# Swapping side chains on a nanobody against a DUF2293 protein

The target is a DUF2293 domain-containing protein from *Methylosinus*.

Target sequence: MADSTNLRSTDRSRFKIPQVLKHMRLHHPNCPSKHRGAIVARVAGRAWIEANIGKAVGITMDCYVRHTLTEYEGLLASGMNRDVARKMVKSKVDETIASWAPAPAS

Starting nanobody, numbered sequentially rather than by an antibody scheme: QVQLVESGGGLVQAGGSLRLSCAASGFSIKYYVMAWYRQAPGKEREWVAAINSNGSDTKYADSVKGRFTISRDNAKNTVYLQMNSLKPEDTAVYYCYVITDEPYWGQGTQVTVSA

The predicted pose of the binder on its target:
Amino acid sequence: MADSTNLRSTDRSRFKIPQVLKHMRLHHPNCPSKHRGAIVARVAGRAWIEANIGKAVGITMDCYVRHTLTEYEGLLASGMNRDVARKMVKSKVDETIASWAPAPAS
Amino acid sequence: QVQLVESGGGLVQAGGSLRLSCAASGFSIKYYVMAWYRQAPGKEREWVAAINSNGSDTKYADSVKGRFTISRDNAKNTVYLQMNSLKPEDTAVYYCYVITDEPYWGQGTQVTVSA
């Protein structure tokens, strides 16, 4: 019924897998299923402080895409500065996430 | 086969200019970050410059900022390094670098800057 174990804030919680999956399908429907599964698991696998589900998913997707779907880790391994490497792949991260949004209706 | 071939190195006097080219084959550079590194004798390889996949952002090591310019021509599948105001400390072998599914390095081109 009411969640008496979380009386302080609705923004401080763990998000359950079905809840995260529903959010992903609504806002990022074109995310490939293998990446969606990994992102959902990472969001649901930690407690979030001062983050709603949208923020938790956004942070997790950004980190996942950067580390998994770009050259970022390889650039670090080759000796590139971390902040430089992050900037070099930023447009690819943003474009990848944007490609998962619903197609425009017009 | 992924292959990177650098050219354009040589001997130049301090204050001079050189333009390095990196011709890529076996993949399309338009999808990847491209970078230049250099290695002087007895020193570790160091990063020099990088350009992101669509060319909208370039970054440089502090030691070359303002003197070197990285650029790309995706139609020619080639990356360039324009080196101006060269100093003896710029003497090194210059390497083109990409990581796709694996890291790839060119064989390098020697740049020697005489006083």

Every structure and change in binding described here is computed, not measured.

## Y97→F

Following Y97→F, the binder is predicted to hold the target more tightly. In the binder's CDR3, Y97 rests against target S78 and hydrogen-bonds to the backbone of target G74. Phenylalanine keeps the S78 contact but gives up the bond, which suggests that the hydroxyl was not repaying the cost of leaving water. This mutant becomes the working design.

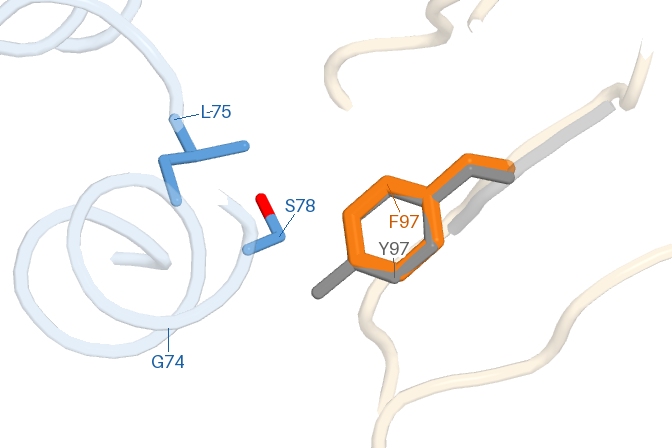
Y97→F beside target G74, L75 and S78, with the old side chain in gray, the new one in orange and target residues in blue. The close-ups each come from a single predicted structure, whose polar contacts are dashed; the text counts only contacts that most of the models share.

## V33→A

In the working design, V33→A seems unfavorable to predicted binding. V33, in CDR1, nestles against target E71, L75 and M88 and makes a backbone hydrogen bond to E71. Alanine retains only M88, and binder D57 and K59 lose their own contacts with that methionine. Valine's methyl groups probably fill space that helps seat the binder, so it stays.

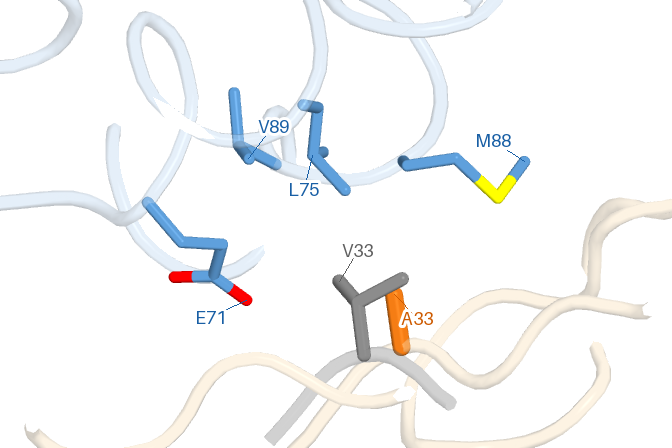
V33→A with target E71, L75, M88 and V89.

## Y32→L

At a quick pass, Y32→L looks neutral for modelled binding. Both side chains at this CDR1 position only graze target E71, so the aromatic ring apparently adds little. The working design keeps Y32.

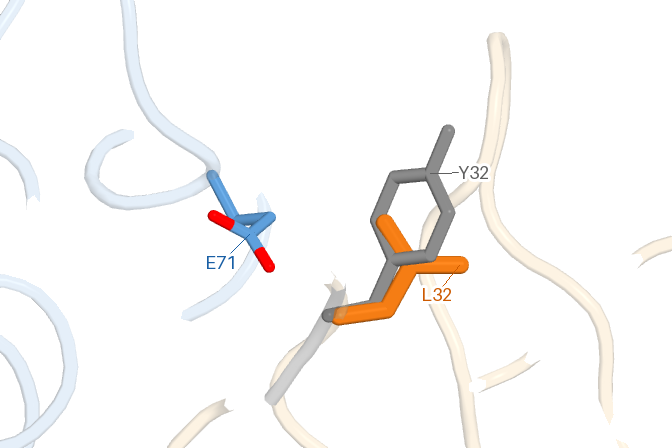
Y32→L near target E71.

## Y31→M

Assuming the binder acquires Y31→M, the complex is expected to be about as stable as before. This CDR1 residue hydrogen-bonds to target K92 through its backbone, which methionine does too. The swap is not carried forward.

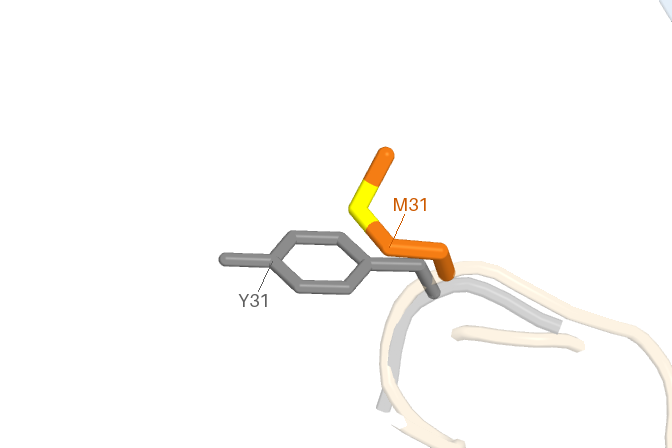
Y31→M, with no target residue close enough to draw.

## A35→L + T58→S

With A35→L + T58→S included, the binder is predicted to fall far behind the working design. In CDR1, A35 only brushes target M80, whereas leucine presses on target L75, and binder Y37 stops packing against target S78. In CDR2, position 58 loses its faint touch on target M88. The larger leucine may prop the surfaces apart, but the effects of the swaps cannot be separated. Both are dropped.

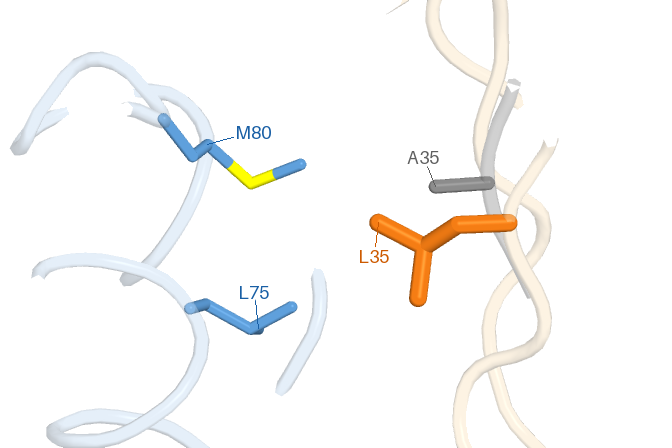
A35→L with target L75 and M80.

## N52→D + I99→V

After N52→D + I99→V, the binder is expected to bind about as tightly as the working design. Aspartate, similar in shape to asparagine, preserves the CDR2 contact with target M88. In CDR3, the shorter valine still meets target E71 and G74 but no longer reaches L75. Either both swaps are mild or their effects cancel, and the working design is unchanged.

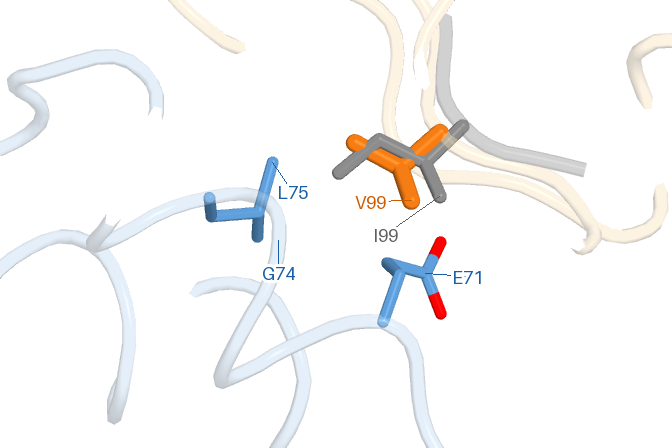
I99→V with target E71, G74 and L75.

## A50→V + D57→Y

The predictions make A50→V + D57→Y appear strongly unfavorable to binding. Within CDR2, valine keeps alanine's contacts with target M80 and M88, while tyrosine reaches target K87 as well as M88. Elsewhere, however, binder W47 parts from target M80 and V84, and binder K59 from K87. Added bulk at either site plausibly lifts these neighbors away, so neither swap is kept.

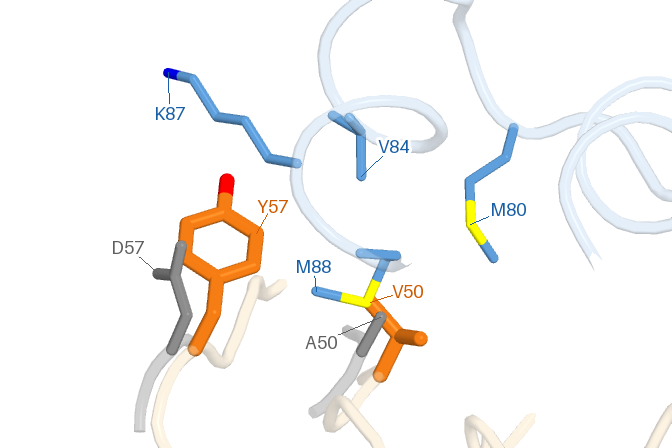
A50→V + D57→Y with target M80, V84, K87 and M88.

## I51→T + I99→G

In brief, I51→T + I99→G seems to hurt computed binding. CDR2 position 51 hardly meets target M88 in either form. Glycine at 99 gives up isoleucine's packing against target E71, G74 and L75, leaving a trace of contact with E71. Binder Y32 now leans on E71 and binder W105 on target S78, evidently without making up the difference. The missing side chain at 99 is a likely cause, though T51 could also unsettle the binder. Both are discarded.

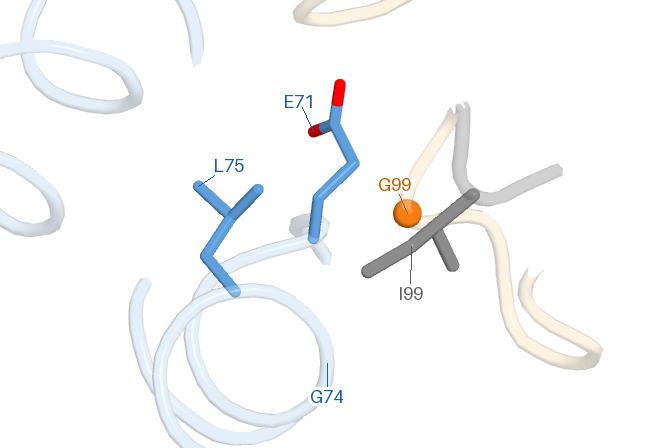
I99→G with target E71, G74 and L75.

## A50→H + D57→W

If the binder acquires A50→H + D57→W, the complex is predicted to be far less stable. Beforehand, A50 sits against target M80 and M88, and D57 against M88. The mutant cannot be placed reliably on the target, so its contacts are unknown. The bulky rings may simply not fit, and the pair is rejected.

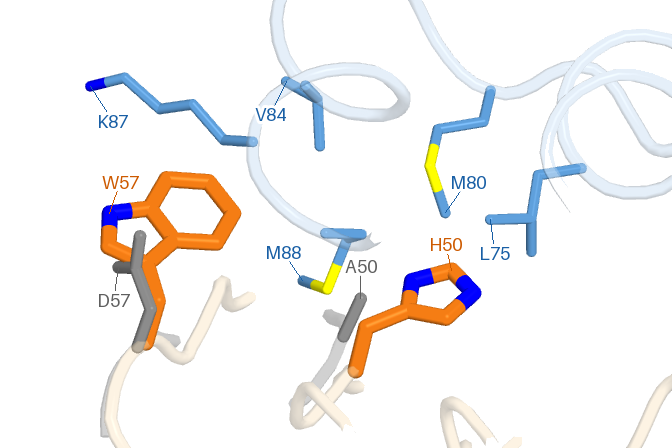
A50→H + D57→W with target L75, M80, V84, K87 and M88.

## D57→V + I99→V

As long as D57→V + I99→V is included, the binder is expected to outbind the working design. Valine at 57 keeps the contact with target M88, offering that greasy side chain a nonpolar partner in place of a charge. V99 again touches target E71 and G74 while letting go of L75. Since I99→V brought no gain alongside N52→D, position 57 is a tempting explanation, but neither swap is tested alone. Both join F97 in the working design.

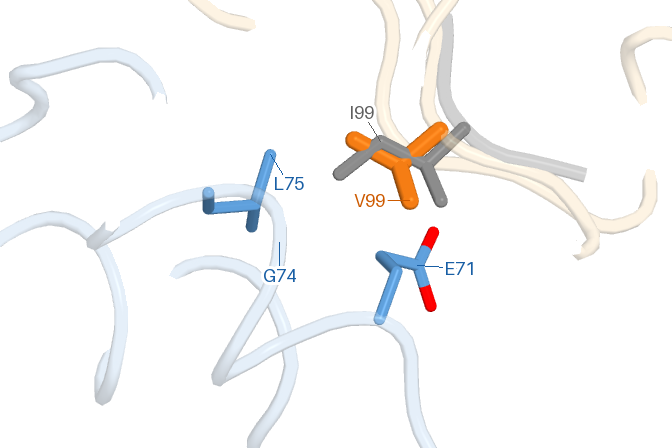
I99→V beside target E71, G74 and L75.

## V57→A

Following V57→A, predicted binding is about as tight as before. Alanine scarcely reaches target M88, where valine made firm contact, so that packing seems dispensable. If position 57 contributed to the previous gain, removing aspartate may have mattered more than adding valine. V57 stays.

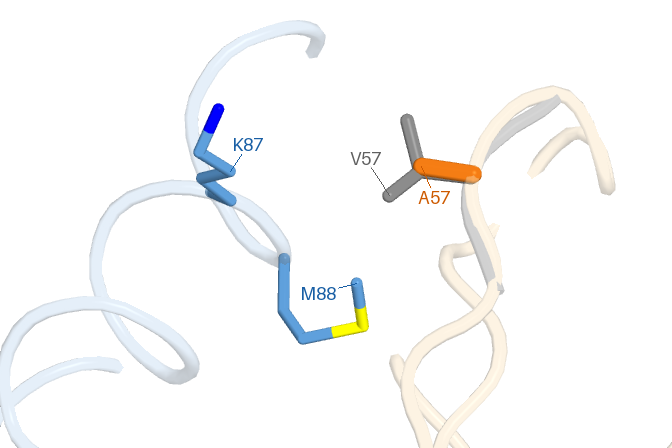
V57→A with target K87 and M88.

## A50→I

Placed in the working design, A50→I seems highly unfavorable to modelled binding. Alanine here contacts target M88, and isoleucine extends to target L75 and M80 as well. Touching more residues does not guarantee a better fit: a branched side chain probably crowds a space suited to a methyl group. A50 is retained.

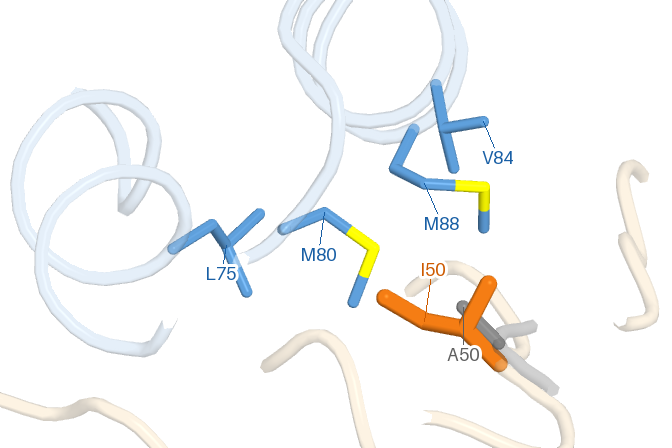
A50→I with target L75, M80, V84 and M88.

## V99→Y

A quick look at V99→Y finds predicted binding about the same. Tyrosine lies against target E71 and G74 just as valine does. This site apparently has room for a ring but offers no reward for it, and the working design keeps V99.

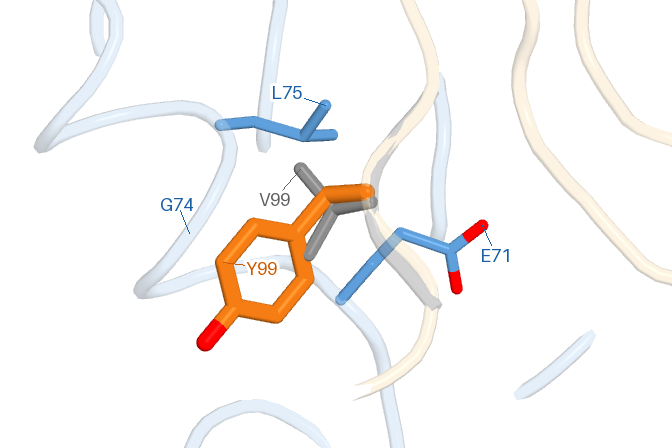
V99→Y with target E71, G74 and L75.

## N52→V

Assuming the binder takes on N52→V, the complex is expected to be much less stable. N52 lies against target M88, and the mutant yields no trustworthy arrangement to compare. A hydrophobic residue might seem a natural partner for methionine, but valine branches close to the backbone and may distort CDR2. The earlier tolerance of aspartate fits a need for asparagine's shape or polarity. N52 stays.

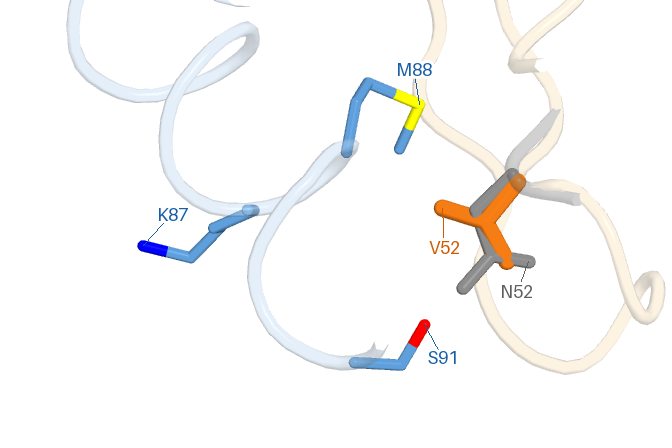
N52→V laid onto the earlier design's pose, with target K87, M88 and S91.

## N54→Q

With N54→Q included, the binder is predicted to track the working design closely. In CDR2, N54 only skims target S91 and E95, while the longer glutamine hydrogen-bonds to both. Such bonds may merely replace those the same groups make with water. The swap is not adopted.

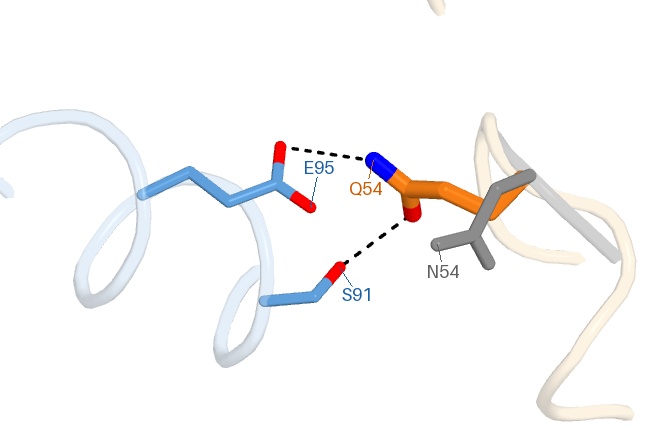
N54→Q with target S91 and E95.

## V33→L + N52→I

After V33→L + N52→I, the binder is expected to hold the target far less tightly. The swaps alter both V33, which meets target E71, L75 and M88, and N52, which also meets M88. The mutant's placement is too uncertain to read new contacts. Isoleucine branches as valine does and could explain the loss by itself, so leucine's effect remains unknown. Neither is kept.

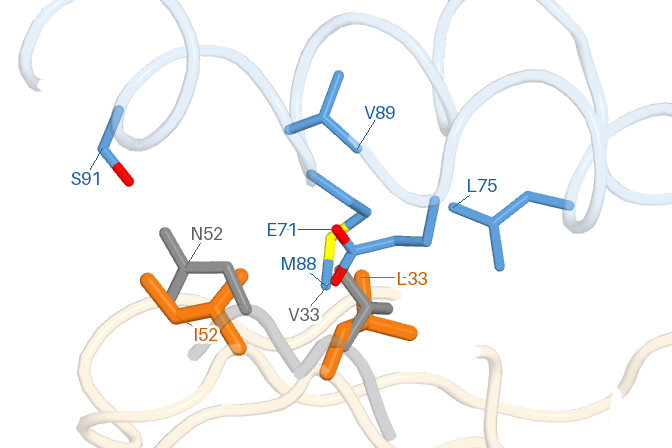
V33→L + N52→I with target E71, L75, M88, V89 and S91.

## Y32→Q + A50→T

In short, Y32→Q + A50→T seems to hurt predicted binding badly. Position 32 remains on the fringe of target E71 and K92, while threonine at 50 adds target M80 to the existing M88 contact. Crowding at 50 would agree with every other enlargement tried there, although a part for Q32 cannot be excluded. Both swaps are dropped.

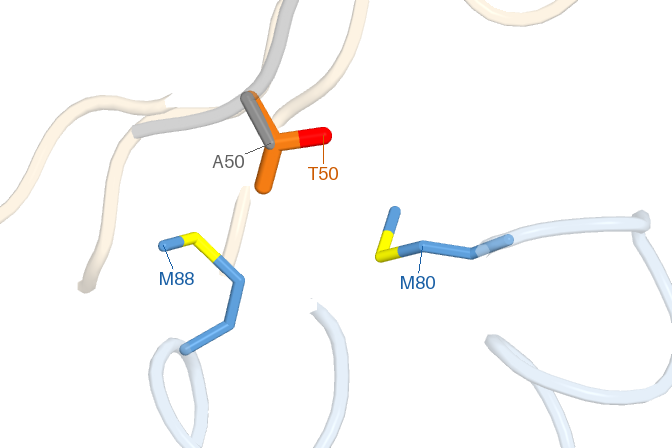
A50→T with target M80 and M88.

## Y31→I

Should the binder acquire Y31→I, the modelled complex stays about as stable as before. The backbone hydrogen bond to target K92 survives, as it does with methionine, again suggesting that the side chain matters little. Y31 remains.

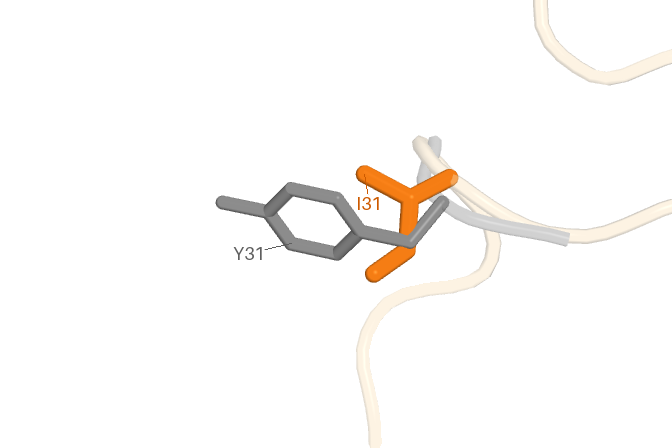
Y31→I, with no target residue near enough to show.

## V33→F

With V33→F present, the binder is predicted to underperform the working design by a wide margin. No dependable bound structure emerges to show what becomes of valine's contacts with target E71, L75 and M88. Since alanine also fares worse, this site probably selects for size, with one residue too small and the other too large. V33 stays.

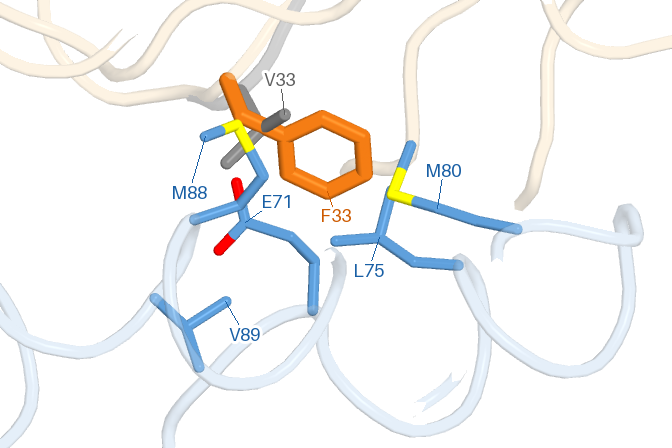
V33→F laid onto the earlier design's pose, with target E71, L75, M80, M88 and V89.

## The final design: D57→V + Y97→F + I99→V

The best design overall carries D57→V + Y97→F + I99→V. It is predicted to bind far better than the starting nanobody, with moderate confidence in the modelled interface.

Final sequence: QVQLVESGGGLVQAGGSLRLSCAASGFSIKYYVMAWYRQAPGKEREWVAAINSNGSVTKYADSVKGRFTISRDNAKNTVYLQMNSLKPEDTAVYYCFVVTDEPYWGQGTQVTVSA

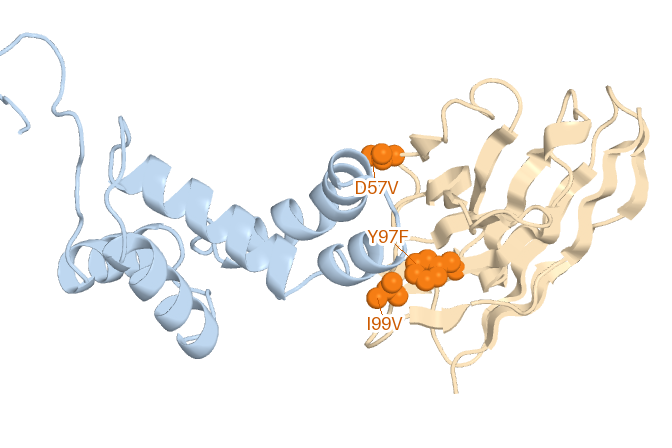
The whole final complex, with the target in pale blue, the binder in pale orange and the side chains that differ from the start as orange spheres.

## What this target wants from a binder

The predictions favor a close fit of compact side chains around target M88. On the binder, that means valine at 33, which also meets target E71 and L75, alanine at 50, and asparagine or perhaps aspartate at 52. Position 57 does well with a small nonpolar residue, either valine or alanine.

In CDR3, the predictions prefer phenylalanine to tyrosine at 97, against target S78. Position 99 seems to need a side chain that reaches target E71 and G74, and valine, isoleucine and tyrosine all do so.

Binder Y37 hydrogen-bonds to target S78, binder W47 rests on target V84, and binder K59 lies along target V84, K87 and M88. These residues are never swapped, but mutants that disturb their contacts have weaker predicted binding. The swaps tried singly at binder positions 31, 32 and 54 make little difference, even when they add hydrogen bonds.

The predictions argue against enlarging A50, shrinking V33 or giving it a ring, and putting valine or isoleucine at 52. Leucine at 35, aromatics at 57 and glycine at 99 are also suspect, though each appears only alongside another swap.